# Redesigning a minibinder for a PhnB-like protein

The target is a PhnB-like domain-containing protein from the Terrabacteria group.

Target sequence: MSLNVYIRFNGNCRQAVEYYAEVLGCQKQNIMTFGQFHNESDFHMSEEEKNHVMHTCLSINGHDVLFSDCPPGMPVTQGDNFSLAYNTKDKDEITRIFNRLKDDGAQVGMELQETFWSSWYGSITDKFGIGWQFTHLE

Starting binder sequence: MSKRERVLELYEKAEKAVDADNLDEAERLLSEALVISQDPFYISFLNFIEMMKEEEPPKDYRKRFLKFMVNFAMKYLEANQ

The predicted pose of the binder on its target:
Amino acid sequence: MSLNVYIRFNGNCRQAVEYYAEVLGCQKQNIMTFGQFHNESDFHMSEEEKNHVMHTCLSINGHDVLFSDCPPGMPVTQGDNFSLAYNTKDKDEITRIFNRLKDDGAQVGMELQETFWSSWYGSITDKFGIGWQFTHLE
Amino acid sequence: MSKRERVLELYEKAEKAVDADNLDEAERLLSEALVISQDPFYISFLNFIEMMKEEEPPKDYRKRFLKFMVNFAMKYLEANQ
Repeated sequence: MSLNVYIRFNGNCRQAVEYYAEVLGCQKQNIMTFGQFHNESDFHMSEEEKNHVMHTCLSINGHDVLFSDCPPGMPVTQGDNFSLAYNTKDKDEITRIFNRLKDDGAQVGMELQETFWSSWYGSITDKFGIGWQFTHLE
Repeated sequence: MSKRERVLELYEKAEKAVDADNLDEAERLLSEALVISQDPFYISFLNFIEMMKEEEPPKDYRKRFLKFMVNFAMKYLEANQ
């Protein structure tokens, strides 16, 4: 029994996943592309579309997160109504990740600070539009 | 019948259904195979099928994309078994 987050992109999934693997220190995962098996002419795709991510996975803080681009011509609408809650006992990890996201063009919600519920907390939307909440757990 | 044999049989039937323009049946057979196989991409493929139902793309697009998915799944099964 499992519950997984599945995040869809409109053509920039590879860039996002490679970025998250670097920033979060995740193990590199196999990326399956729409063109992986040299699709025949029955479903025509540009070279760019063939390189779009059909499926990949990152293990983020011990949990599998699934990623893909959408099929050609079927885009998704990005929302702002949820975030990934990244909870850790390592304040230095939070600071490193948050500052990296910020330096790379993220939109800060709440700067890293002490709050009444956590000794180290911040909220941020990264340059790919994905929301994060970082919380130090003691 | 082994799980692999059952999955392959479903993919082959889905391929024939696509070729015969029976796209609803092809989706049903492909979806059943994906749930049984649970290969890494199966959730993405189930989502793509759901997106096609919502977006209602042209029949020609739908047929070709179903053919793509079935062929991808069969080639994956061959390459990884």

Every structure and binding outcome here is computed, and none has been measured.

## F to D at position 48

If we change F to D at binder position 48, do we lose predicted affinity? Yes, it falls sharply. In the starting design, our first incumbent, this helix 3 ring rests against target F34, M54 and P71. The variant cannot be placed reliably on the target, probably because a short, charged side chain suits that greasy patch poorly.

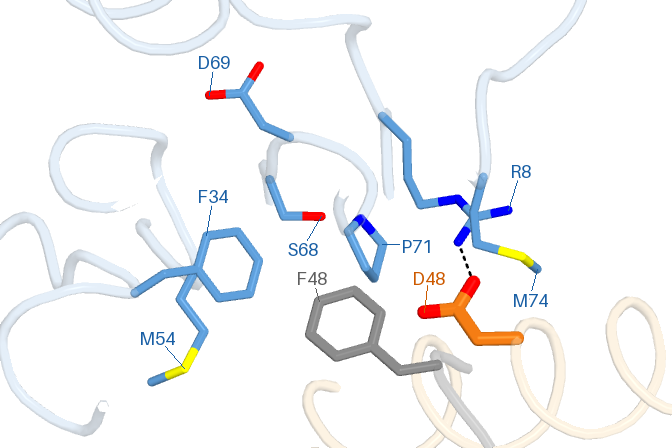
F to D at binder position 48 near target F34, M54 and P71, with the old side chain gray, the new one orange and target residues blue. In every panel, a dashed line is a polar contact in that particular model; the text goes by what most predictions agree on, which may be fewer bonds.

## M to R at position 52, A to Q at position 79

What is the expected affinity change for this pair of replacements? A large decrease. Binder M52 touches target M74, whereas arginine finds no lasting partner. On helix 4, Q79 reaches target F37, which alanine only grazed. Binder N47 also loses its hydrogen bond to target R8. Disturbed packing around target M74 may be the cost, but neither replacement is tested alone.

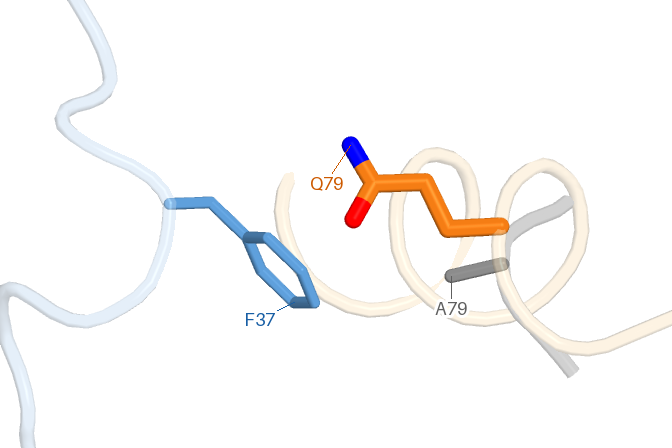
A to Q at binder position 79, beside target F37.

## S to V at position 44, K to M at position 75

Is it true that these replacements would impair recognition of the target? True, and severely, according to the prediction. In the incumbent, binder S44 hydrogen-bonds to target H55 and binder K75 lies against target F37. The variant has no dependable bound arrangement. Valine lacks serine's hydroxyl, which is a plausible cause, though the methionine may contribute.

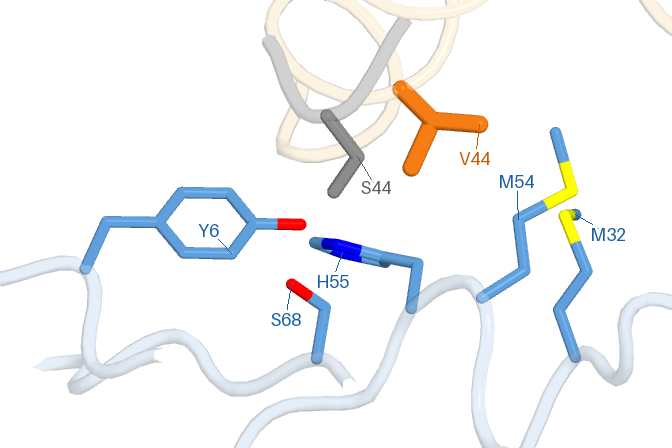
S to V at binder position 44, near target M54 and H55.

## P to D at position 40

Might the variant with P to D at position 40 be expected to bind more poorly? No, binding should be similar. Like proline, aspartate in this binder loop touches target M32 and keeps a backbone hydrogen bond to target H55. That bond needs no particular side chain, which may explain the tolerance. The incumbent stays.

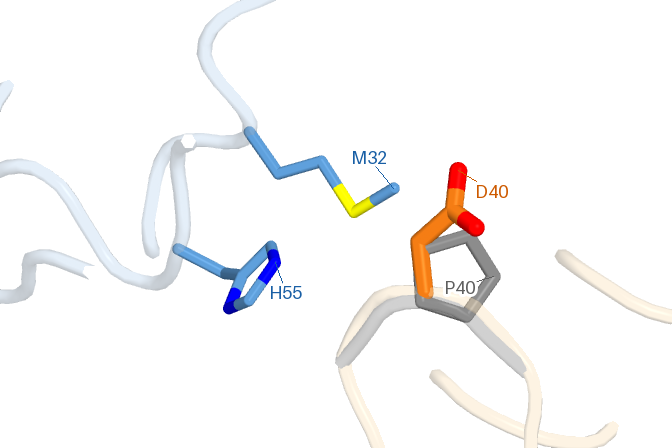
P to D at binder position 40, with target M32 and H55.

## N to E at position 47, F to I at position 68

Does this pair give a better, worse or equivalent binder? A much worse one is predicted. Binder N47 hydrogen-bonds to Y6 and R8 on a target strand, while binder F68 nestles against target F34, F43 and M45. With a polar site and a hydrophobic site altered together, the model settles on no convincing complex, and either replacement could be responsible.

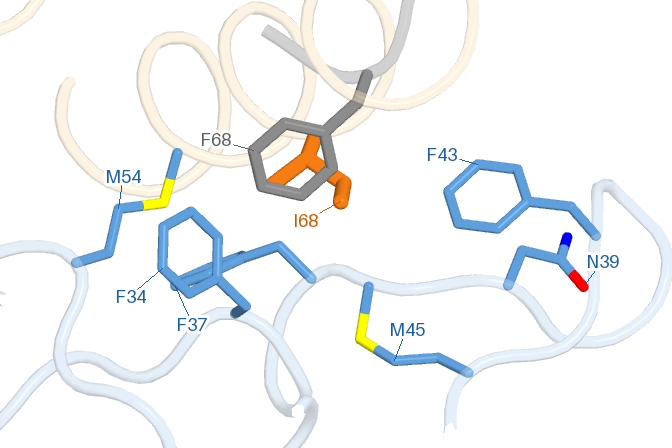
F to I at binder position 68, among target F34, F43 and M45.

## E to Q at position 55

If we change E to Q at position 55, do we lose predicted affinity? No, we gain it. Glutamine keeps glutamate's contact with target M74 and adds a hydrogen bond to the backbone of target P75. Binder F65 now touches M74 as well. An amide can donate to a backbone carbonyl, as a charged carboxylate cannot, and that probably helps. This variant becomes the incumbent.

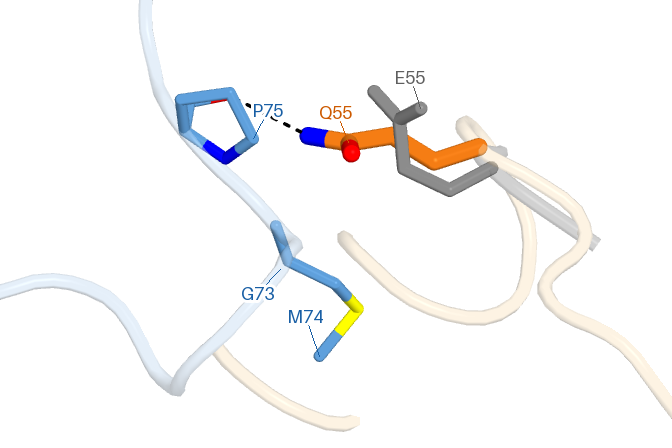
E to Q at binder position 55, beside target M74 and P75.

## N to D at position 47, F to L at position 65

What affinity change should we expect from these two replacements? A large decrease. Binder D47 keeps a hydrogen bond to target Y6 and forms a salt bridge with target R8. On helix 4, however, F65 touched target F34, F43, P71 and M74, and leucine reaches only P71. The lost packing looks the likelier cause, although the aspartate cannot be cleared.

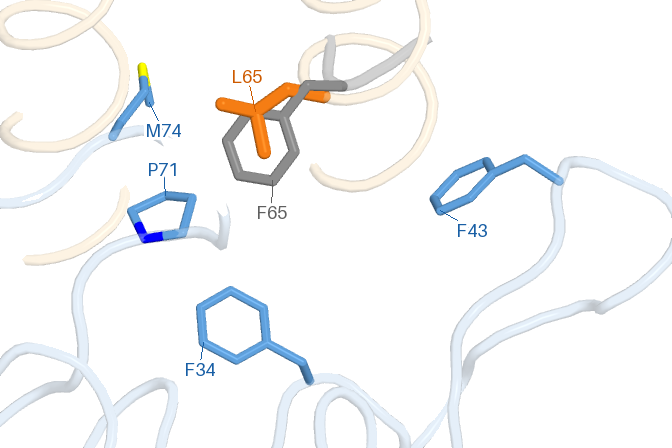
F to L at binder position 65, with target F34, F43, P71 and M74.

## Y to L at position 61

Would Y to L at position 61 impair recognition of the target? Yes, severe impairment is predicted. The binder's tyrosine lies against target F43 and M74 and hydrogen-bonds to the backbone of target P72. Leucine retains only the F43 contact. This helix 4 position seems to need a ring's reach, a hydroxyl, or both.

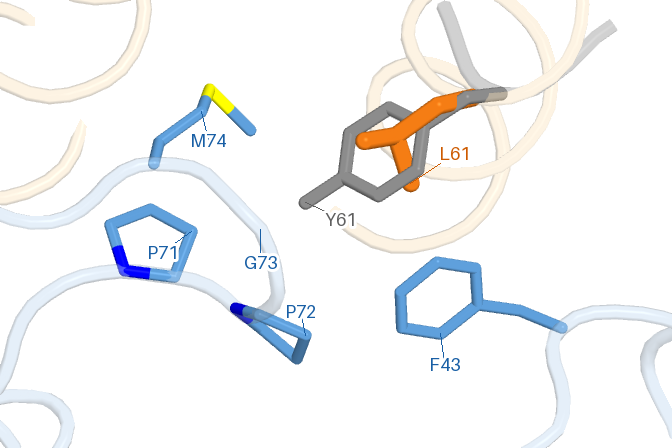
Y to L at binder position 61, near target F43, P72 and M74.

## N to W at position 47

Might the variant with N to W at position 47 bind more poorly? Yes, poorer binding is expected. Tryptophan spreads across target Y6, R8, C70 and V76 but gives up asparagine's hydrogen bonds to Y6 and R8. Nearby, binder I43 leaves target L66, and binder S44 swaps a bond to the target M54 backbone for one to Y6. The extra bulk apparently fails to repay the disturbance.

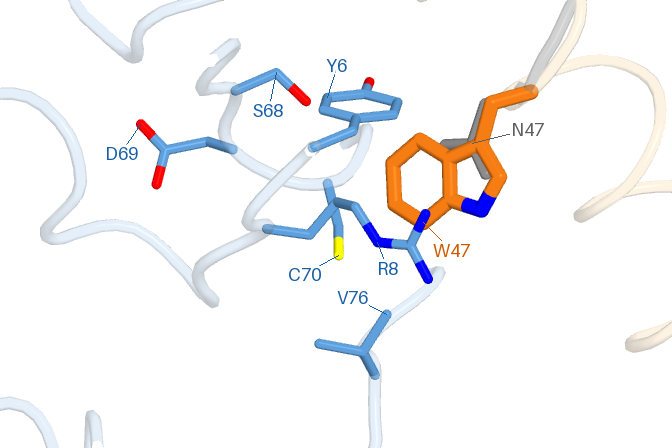
N to W at binder position 47, with target Y6, R8, C70 and V76.

## Y to W at position 76

Is the variant with Y to W at position 76 better, worse or equivalent? Equivalent, in the prediction. Both rings sit against target M32 and F37, so this helix 4 site appears content with either aromatic. The incumbent keeps its tyrosine.

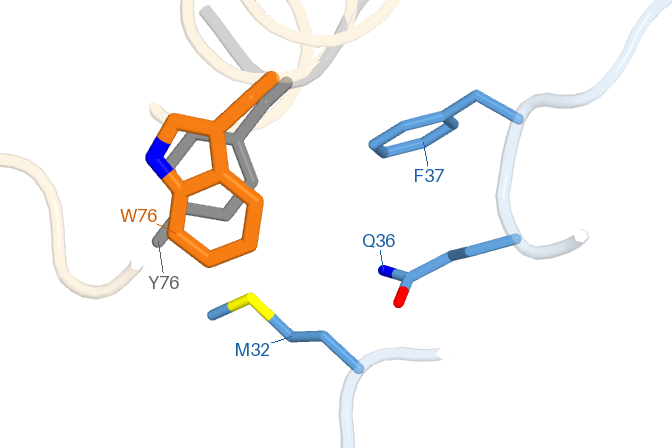
Y to W at binder position 76, beside target M32 and F37.

## Y to D at position 61

If we change Y to D at position 61, do we lose predicted affinity? Yes, it falls steeply. Aspartate makes no persistent target contact, giving up tyrosine's hold on target F43, M74 and the P72 backbone. Together with the leucine result, this suggests that neither greasiness nor polarity in a shorter side chain can stand in for tyrosine.

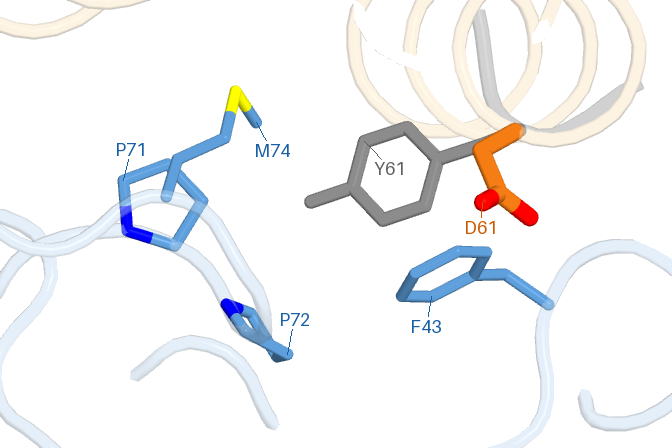
Y to D at binder position 61, near target F43, P72 and M74.

## K to Y at position 67, F to W at position 72

What is the expected affinity change when both replacements are made? A large decrease. In the incumbent, binder K67 lies beside target D42, and binder F72 touches target Q36, F37 and M54. The variant yields no trustworthy complex. Removing a positive charge near an aspartate could hurt, but there are no new contacts to tell us which replacement matters.

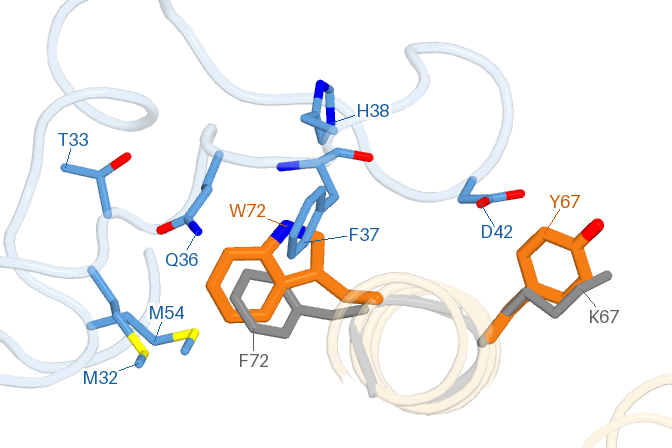
F to W at binder position 72 and K to Y at 67, laid onto the incumbent's pose near target Q36, F37, D42 and M54.

## F to I at position 68

Is it true that F to I at position 68, on its own, would impair recognition? True, and the predicted loss is large. Isoleucine still touches target F43 and M45 but misses F34, and binder F41 and F48 both lose target M54. A new salt bridge from binder R64 to target E49 does not compensate. The F68 ring seems to seat the surrounding hydrophobic cluster, and its removal could account for the earlier loss alongside E47.

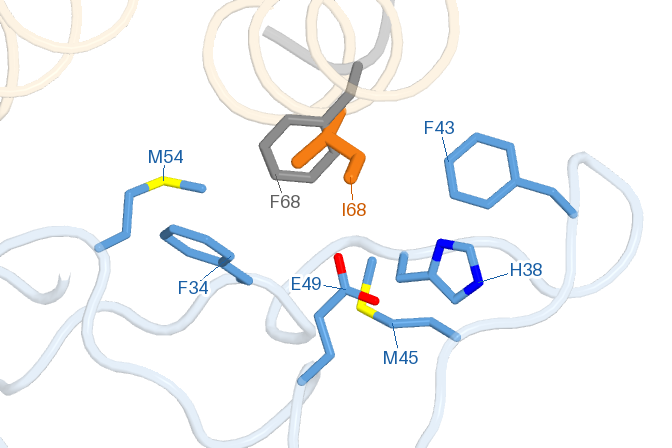
F to I at binder position 68, with target F34, F43, M45 and M54.

## N to F at position 47, F to M at position 65

Might this double variant be expected to bind more poorly? Yes, much more poorly. Binder F47 touches target Y6 and R8 without asparagine's hydrogen bonds. Binder M65 keeps target F43 and P71 but loses F34 and M74, while binder M51 slips off P71 and F68 off F43. Both replacements remove interactions, so they may share the blame.

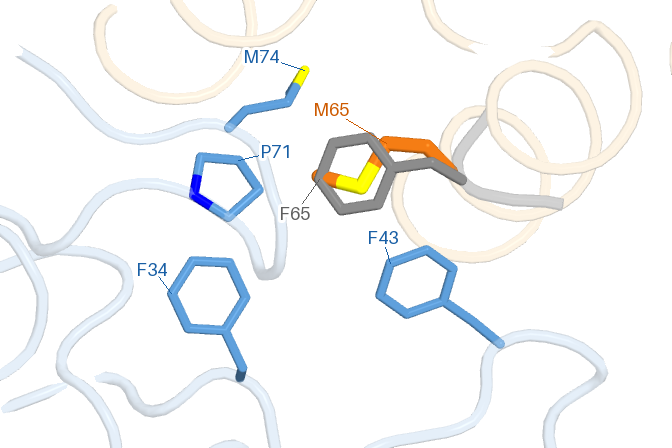
F to M at binder position 65, among target F34, F43, P71 and M74.

## F to L at position 45

Does F to L at position 45 make a better, worse or equivalent binder? An equivalent one is predicted. Phenylalanine here on helix 3 touches only target M54, and leucine does the same. Binder F72 loses touch with target Q36 at no evident cost. A smaller hydrophobe seems sufficient, and the incumbent is unchanged.

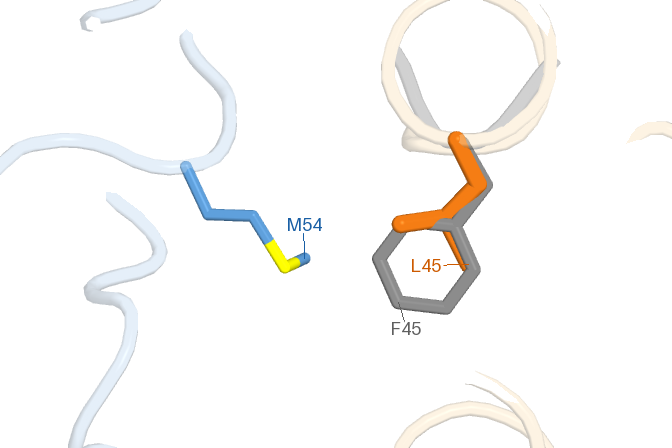
F to L at binder position 45, beside target M54.

## N to S at position 47, F to W at position 72

If we make these two replacements, do we lose predicted affinity? No, we gain it. Binder S47 still touches target Y6 and hydrogen-bonds to R8, though the bond to Y6 is gone. Binder W72 keeps target Q36, F37 and M54, adds M32, and hydrogen-bonds to the T33 backbone, as phenylalanine's ring cannot.

Neither replacement earns sole credit, but W72 is evidently tolerated here, which casts suspicion on Y67 in the earlier pairing. Both are carried forward with Q55 in the new incumbent.

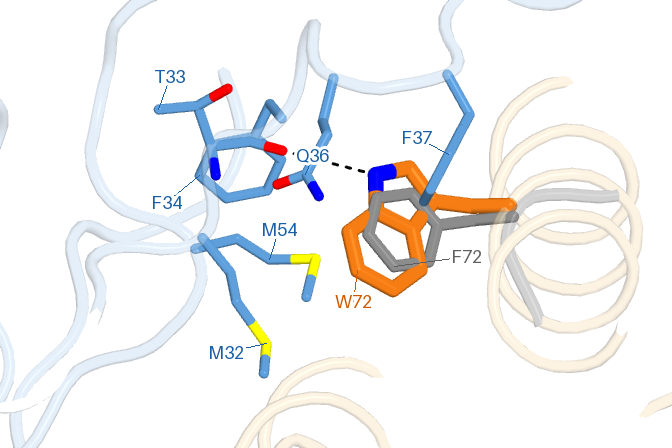
F to W at binder position 72, with target M32, T33, Q36, F37 and M54.

## F to L at position 41, Y to L at position 61

What affinity change is expected from these two leucines? A large decrease. Binder F41 touched target M32, M54 and H55, but L41 holds only M54, and neighboring P40 loses its contacts with M32 and H55. Binder L61 again reaches only target F43. Since L61 was very costly by itself, the separate effect of L41 remains uncertain.

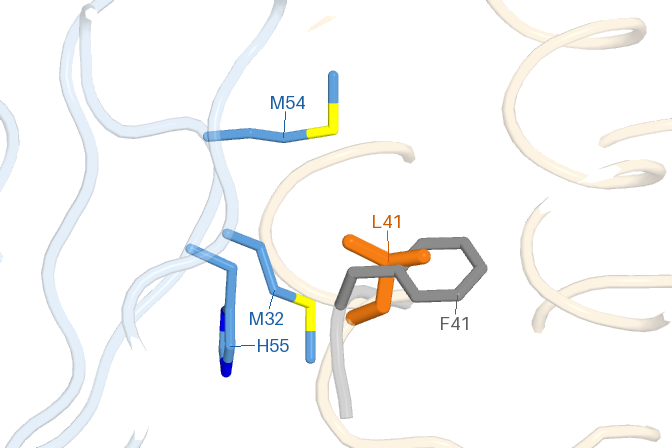
F to L at binder position 41, near target M32, M54 and H55.

## N to R at position 71

Would N to R at position 71 impair recognition of the target? No, predicted recognition stays steady. On helix 4, asparagine's hydrogen bond to target D42 becomes a salt bridge. Competition from water may limit what the charge pair adds, and the incumbent keeps N71.

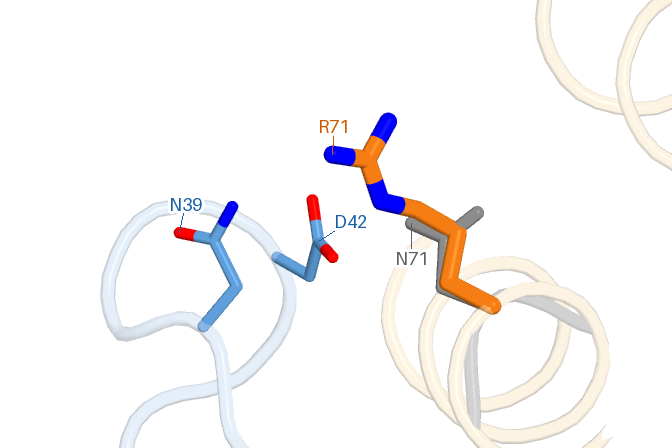
N to R at binder position 71, near target N39 and D42.

## What this target wants

The best design carries E to Q at position 55, N to S at position 47 and F to W at position 72. It has a confidently modelled interface and is predicted to bind better than the start.

Final binder sequence: MSKRERVLELYEKAEKAVDADNLDEAERLLSEALVISQDPFYISFLSFIEMMKEQEPPKDYRKRFLKFMVNWAMKYLEANQ

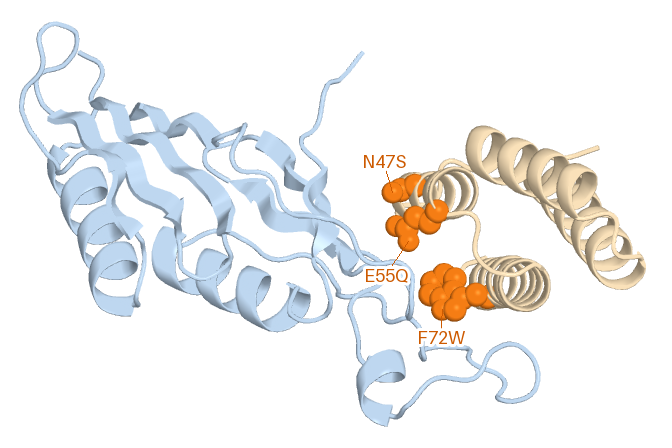
The final complex, with the target pale blue, the binder pale orange and side chains that differ from the start as orange spheres.

The predictions favor aromatic side chains on helices 3 and 4, set against the target's phenylalanine- and methionine-rich loops. The clearest cases are binder F48 and F68, around target F34, and binder Y61, which spans target F43, M74 and the P72 backbone. Binder F41, F65, S44 and M52 also look worth keeping, though they were only replaced in pairs.

Hydrogen bonds to the target backbone accompany both gains, from binder Q55 to P75 and from binder W72 to T33. Facing target Y6 and R8, binder position 47 appears to prefer a small, neutral polar residue. There is more freedom at binder positions 40, 45, 71 and 76, which accept aspartate, leucine, arginine and tryptophan respectively.

The predictions argue against putting charge into the hydrophobic cluster, shrinking its central rings or placing a bulky aromatic at position 47. They also give little reason to chase salt bridges, since no variant that gains one improves on its incumbent.